# Nanobody design review: a Saccharothrix carrier domain-containing protein

The target is a carrier domain-containing protein from Saccharothrix, possibly a single domain of it.

Target sequence: MSSAKAVVGSILTGEFRIRPEDMKPGATLADLNIDSLTVVELIEAVGQELGVRISEHEVTQWHTIPDLVATVEAKLAQRSAEPGR

Starting nanobody, numbered sequentially along the chain: QVQLQESGGGLVQPGGSLRLSCSASGSISRIYTMGWYRQALGKQRELVANIIDDGDTYYIDSVKGRFTISRDNAKNMVYLQMNSLKPEDTAVYFCNAFVLLLEDRGTTLLYWGQGTQVTVSS

This is the structural model for those sequences.
């Protein structure tokens, strides 16, 4: 069960109006007409929903949707594995 | 750090073939997407092909059926077999890789190679 994948997909199809049939795994965000400014809005929406901070340096228009999901999953794992456990 | 190095570019005639290679080295925990991009003189860099870590591929329409992307995860290599080359394929070709770093869990970065020139001319 991947809550990160589900949330990213929901935000893309909902807030950003991306058609599910256009969301091919190897297509970049740029191929989906998500420019650099819209990437900032996307990572902000995803980060707010999932309680993680994603910087503009970590996700760009050259990333794929699986790349974005992987970034979010890494951020969530880092939060759970914080030093001092 | 992570470094990407391309090889395999050169001058070929129309209809010819080239195979590009790119190696990723350094402090790598995992590589997600690897890809090939190109930038022709006076134009913006554009995607050519991507391959994600499960093997799924994506190609732009102008190269479908002519180019094949593949990867060797054990060697951290990505390849682009380019067949039936046309003058419009002339560009600097860059590889990239989306990398999870060994040293800083949760840090993922997109790395680029320096590029290799492909020239298709009679």

All structures and outcomes here come from computed predictions, and none reflects a measured affinity.

Round 1. The swap L110→P in the binder's CDR3 makes the modelled interaction weaker. Leucine packs against the target's H63, whereas the proline variant has no reliable pose. Proline offers less reach, restricts the backbone and lacks an amide hydrogen, so it may disturb both the contact and the loop that presents it. The starting design remains the parent, the best design so far, on which the next swap is made.

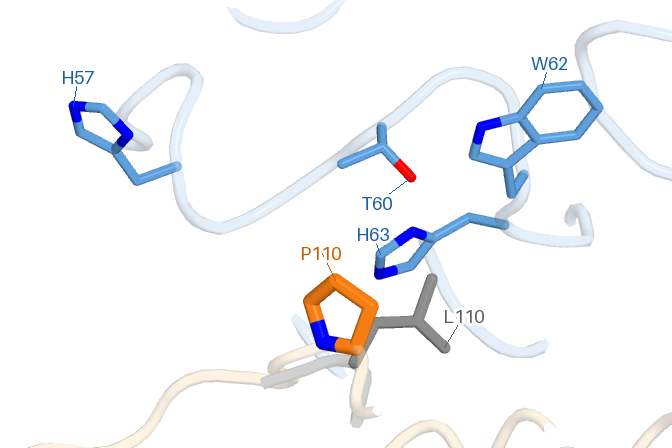
L110→P near the target's H57, T60, W62 and H63, with the old side chain in gray, the new one in orange and target residues in blue. Each close-up shows one of several predicted models, with close polar atoms joined by dashes; the text follows the consensus of the predictions, so the two can differ.

Round 2. With Y58→H in CDR2, predicted binding stays about the same. Tyrosine lies across the target's K24, G26, A27 and D31, while the smaller histidine ring keeps only G26. The binder's T33 also loses its hydrogen bond to the target's T64. Neither that bond nor tyrosine's wider coverage appears essential, but the swap is not kept.

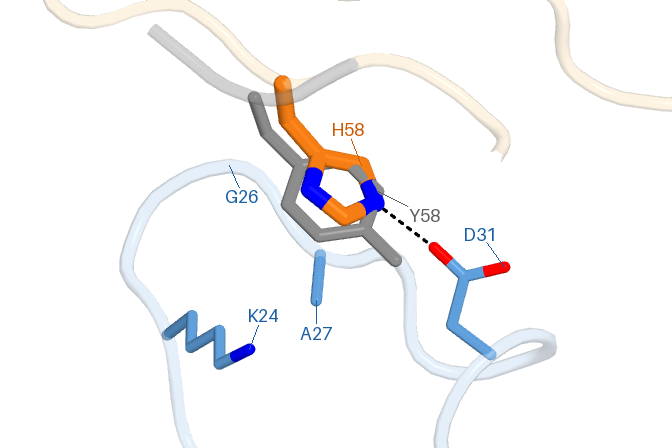
Y58→H beside the target's K24, G26, A27 and D31.

Round 3. L109→I in CDR3 gives a design that is expected to be a stronger binder. Leucine only grazes the target's H57, isoleucine makes no consistent target contact, and the binder's T108 loses its hydrogen bond to the target's T71. The contacts do not explain the gain, though a side chain that branches closer to the backbone might favor a useful loop shape. This design becomes the parent.

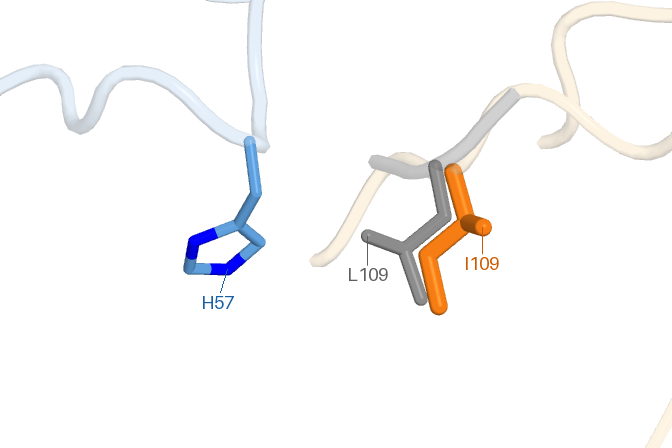
L109→I with the target's H57.

Round 4. Y32→R in CDR1 makes the modelled interaction much weaker. Tyrosine rests on A70, a small nonpolar residue in a target helix, and with arginine the complex cannot be placed with confidence. A flat ring probably suits this surface better than a flexible, charged chain, even with the target's acidic D67 nearby. The parent keeps Y32.

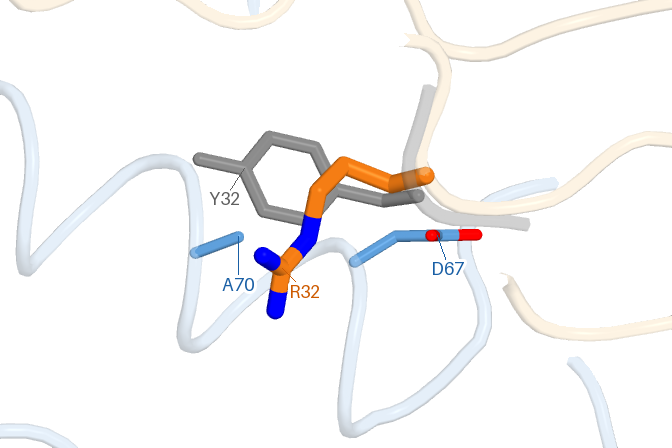
Y32→R beside the target's D67 and A70.

Round 5. The swap L102→A in CDR3 leaves the modelled interaction essentially unchanged. Neither residue is in sustained contact with the target, so trimming the side chain presumably removes nothing the interface relies on. The parent stays as it is.

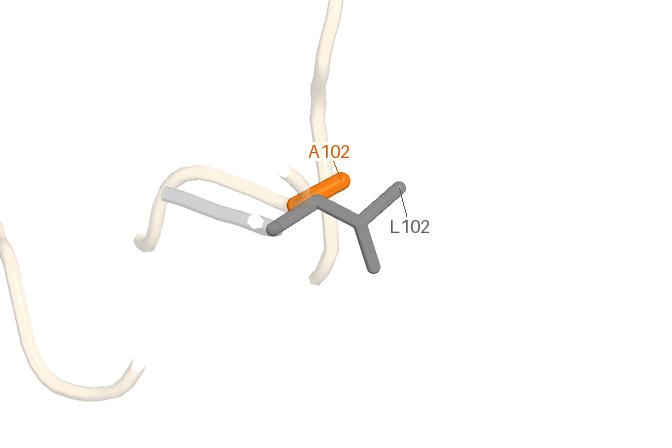
L102→A, with no target residue close enough to be drawn.

Round 6. After T33→K in CDR1, the design is expected to be a much weaker binder. Threonine packs against the target's T64 and hydrogen bonds to both T64 and D67, while the lysine variant yields no dependable pose. Lysine could in principle pair with D67, but it is probably too long for a site where a short side chain already reaches its partners. The swap is dropped.

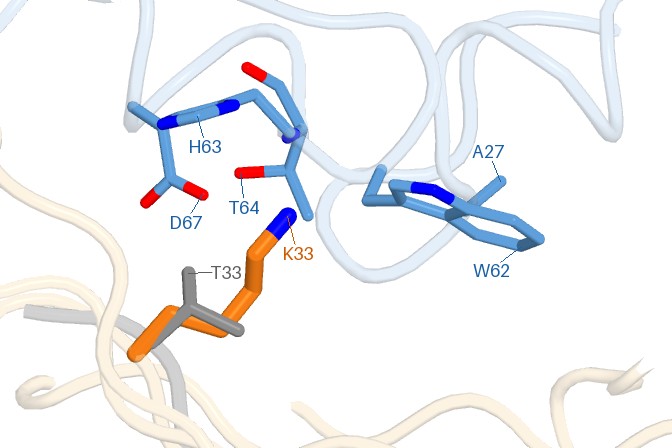
T33→K laid onto the parent's pose, with the target's A27, W62, H63, T64 and D67.

Round 7. Together, T33→V in CDR1 and R105→N in CDR3 weaken the modelled interaction, and the pose becomes uncertain. Valine is close to threonine in shape but has no hydroxyl for the bonds to the target's T64 and D67. Arginine makes only a glancing contact with the target's Q78 in the parent. The missing hydroxyl is a plausible cause, but the two swaps cannot be separated, and neither is kept.

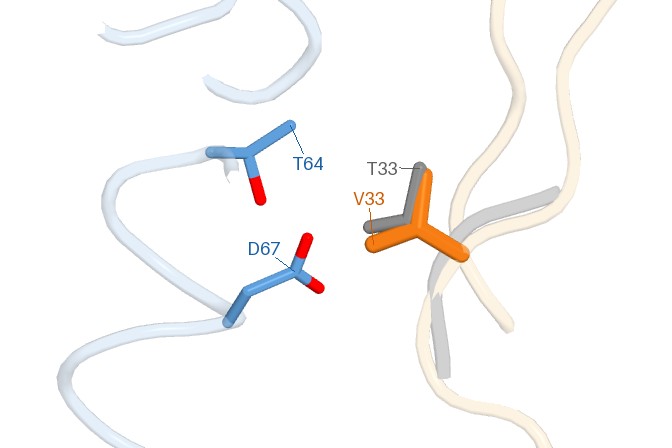
T33→V laid onto the parent's pose, with the target's T64 and D67.

Round 8. G106→L in CDR3 makes little difference to predicted binding. Glycine just brushes the target's A74 and Q78, and leucine packs against A77 and Q78. There is room for a larger side chain here, but the added packing brings no net gain, perhaps because it lies at the exposed rim of the site. G106 stays.

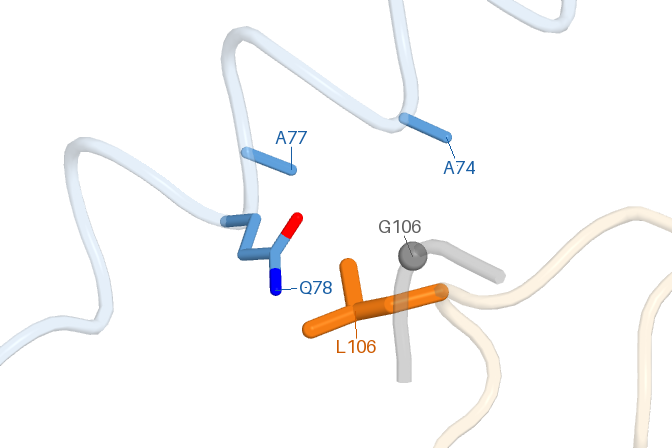
G106→L beside the target's A74, A77 and Q78.

Round 9. With D56→E in CDR2, the design is expected to bind about as well as the parent. The extra methylene turns a faint contact with the target's P25 into packing while preserving the negative charge. Proline offers that charge no partner, and the small added contact seems to count for little. The swap is not carried forward.

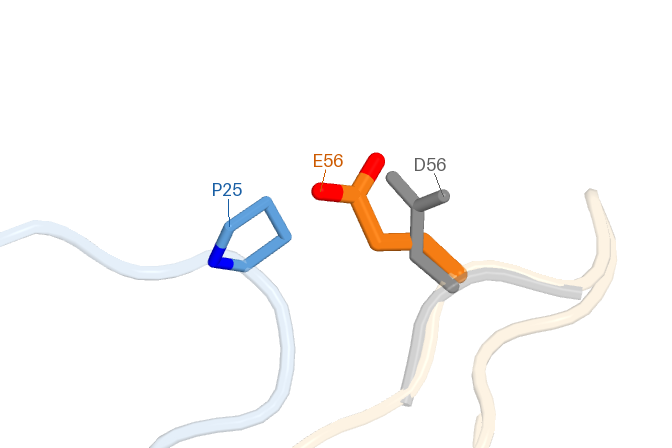
D56→E next to the target's P25.

Round 10. The pair T33→A in CDR1 and F98→D in CDR3 leaves the modelled interaction far weaker, with no trustworthy pose. Alanine cannot make threonine's hydrogen bonds to the target's T64 and D67. Aspartate replaces a ring that packs on the target's H63 and D67, and would put a negative charge beside that acidic residue. Either swap could account for the loss, and both are discarded.

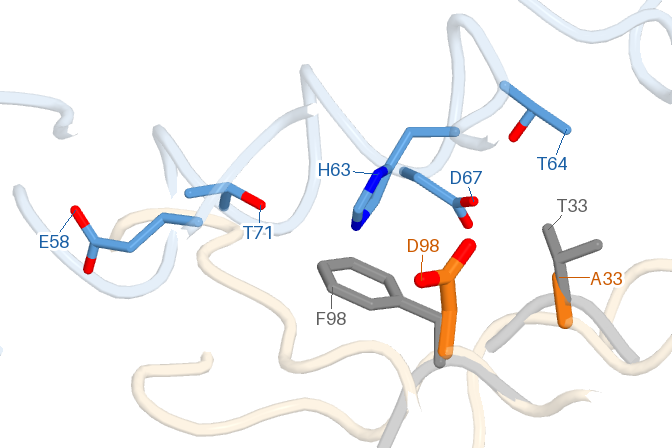
F98→D and T33→A laid onto the parent's pose, with the target's E58, H63, T64, D67 and T71.

Round 11. Combining T33→S in CDR1 with D104→N in CDR3 gives a design expected to be a weaker binder. Its pose is too uncertain to read contacts from. In the parent, T33 engages the target's T64 and D67, while D104 has no regular target contact. Serine retains the hydroxyl, so threonine's methyl group may also matter, for packing or for orienting that hydroxyl. An indirect effect of removing the charge at 104 remains possible. Neither swap is adopted.

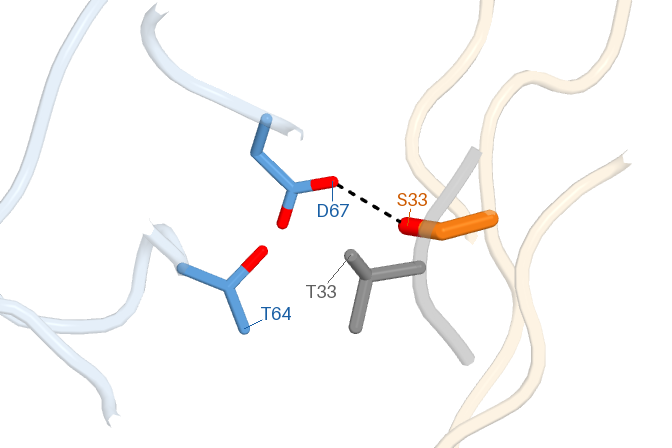
T33→S with the target's T64 and D67.

Round 12. The modelled interaction gets weaker with I52→V in CDR2. Isoleucine packs against the target's P25, and the valine variant does not settle into a reliable pose. Both side chains are nonpolar and branched, which suggests that isoleucine's one extra carbon helps it reach the proline ring or support the surrounding loop. The parent keeps I52.

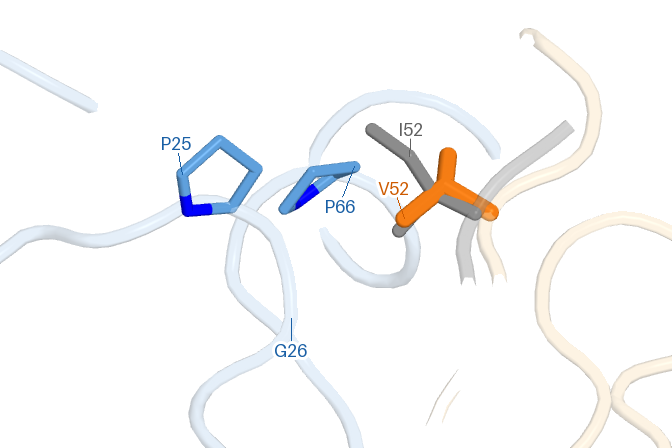
I52→V near the target's P25, G26 and P66.

Round 13. F98→R in CDR3 sharply weakens the modelled interaction. Phenylalanine packs against the target's H63 and D67, and arginine leaves no convincing pose. Although the target's D67 and E58 offer possible salt bridges, this spot seems to need nonpolar packing, and enclosing a long charged side chain is probably costly. The swap is set aside.

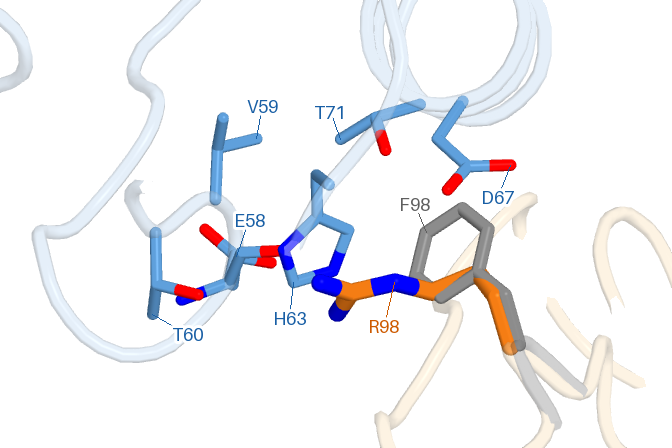
F98→R laid onto the parent's pose, with the target's E58, V59, T60, H63, D67 and T71.

Round 14. With T33→E in CDR1, the design is expected to be a far weaker binder. Threonine's bonds to the target's T64 and D67 give way to an unresolved pose. Glutamate may be repelled by D67, but lysine also fares badly here, so excess length or a buried charge of either sign is the more general explanation. T33 is retained.

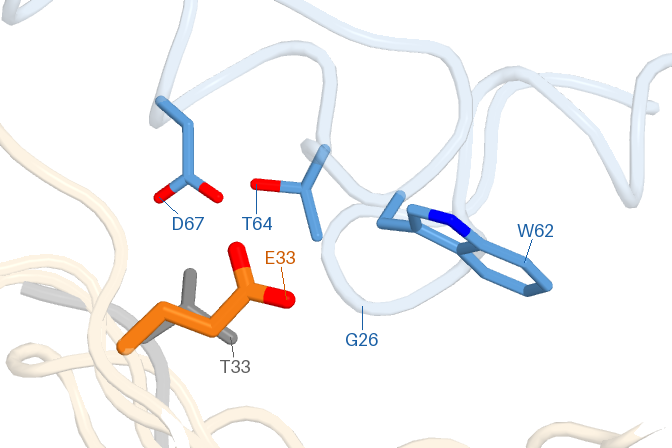
T33→E laid onto the parent's pose, with the target's G26, W62, T64 and D67.

Round 15. The CDR3 swaps F98→L and R105→P together make the modelled interaction much stronger. Leucine keeps the packing on the target's H63 and D67, and proline packs on Q78, which arginine only skims. Elsewhere, the binder's R45, L47 and T107 gain contacts with the target's W62, G26 and E58, respectively. The binder's T33 loses its bond to the target's T64, and the binder's N50 loses both its packing and its hydrogen bond at the target's G26. This pattern suggests that the nanobody reseats itself, perhaps helped by a smaller nonpolar residue at 98 and a stiffer loop at 105. Neither swap can be credited alone, and both pass into the new parent.

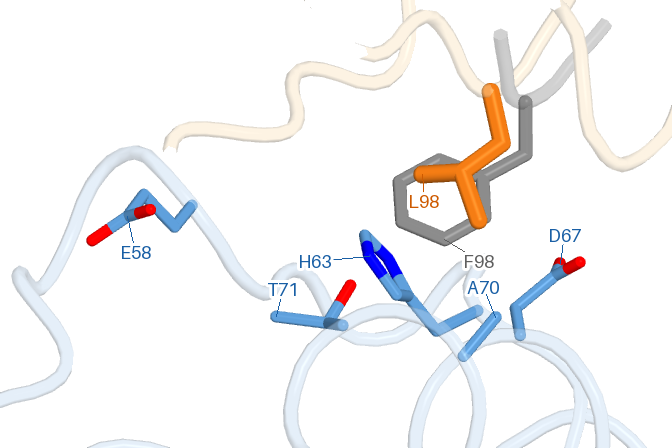
F98→L among the target's E58, H63, D67, A70 and T71.

Round 16. With T108→A and I109→S in CDR3, the modelled interaction gets weaker. In the current parent, T108 hydrogen bonds to the target's T71 and, through its backbone, to E58. Alanine has only a backbone bond to T71. I109 by now packs on the target's H57 and E58, which serine hardly reaches, and the binder's L98 also loses contact with the target's H63. The two smaller side chains probably loosen this stretch of loop, though their shares are unknown. Neither is kept.

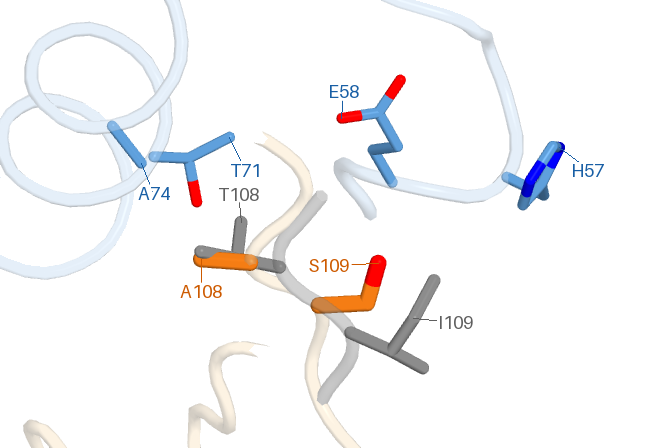
T108→A and I109→S with the target's H57, E58, T71 and A74.

Round 17. L110→F in CDR3 yields a design expected to be a stronger binder. Leucine packs on the target's W62 and H63, and phenylalanine holds both while extending to D67. A broader, flat side chain likely covers this aromatic patch more fully, which also fits the loss seen with compact proline. The swap is kept.

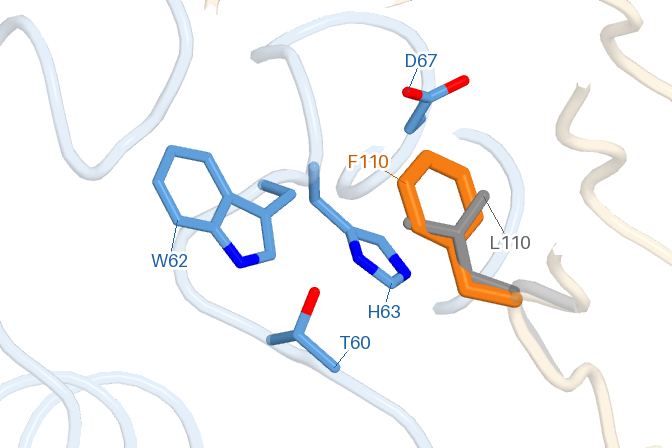
L110→F against the target's T60, W62, H63 and D67.

The best design overall is the one from round 17, which carries F98→L, R105→P, L109→I and L110→F. It has a confidently modelled interface and is expected to be a much stronger binder than the starting nanobody.

Final sequence: QVQLQESGGGLVQPGGSLRLSCSASGSISRIYTMGWYRQALGKQRELVANIIDDGDTYYIDSVKGRFTISRDNAKNMVYLQMNSLKPEDTAVYFCNALVLLLEDPGTTIFYWGQGTQVTVSS

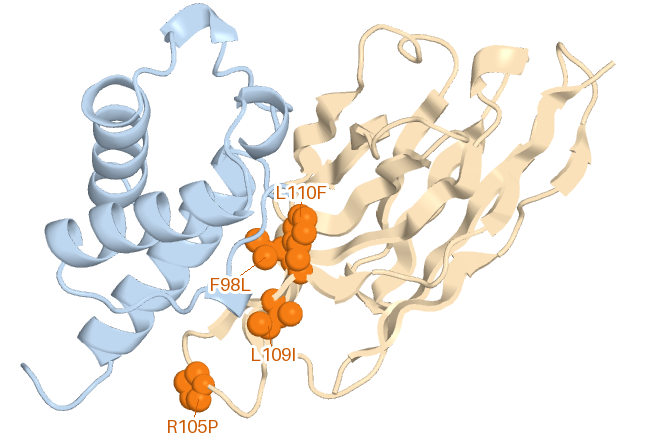
The whole final complex, with the target in pale blue, the binder in pale orange and the side chains that differ from the start as orange spheres.

The predictions favor a binder that covers the target's W62 and H63 loop and the neighboring D67 with nonpolar side chains. At binder position 110, phenylalanine does better than leucine, and at 98 both phenylalanine and leucine fit, with leucine preferred in combination with P105. The binder's framework Y37, R45 and W112 also surround the target's W62, with Y37 hydrogen bonding to its backbone, although none of these three is varied.

In CDR1, the models favor a short hydrogen-bonding residue at 33, where threonine keeps its bond to the target's D67 and the bond to T64 proves dispensable. Tyrosine at 32 suits the helix surface at the target's A70 and A74. In CDR3, the favored arrangement has P105 on the target's Q78, T108 bonded to the target's E58 and T71, and I109 packed against E58. Isoleucine is also preferred to valine at binder position 52, although it is not among the final contacts.

The predictions argue against arginine at binder positions 32 and 98, long charged residues at 33, proline at 110, and shrinking 108 and 109 together. The swaps tried at 56, 58, 102 and 106 make little difference. Around the target's D67, close packing and a short hydrogen bond do better in the models than any added positive charge tried.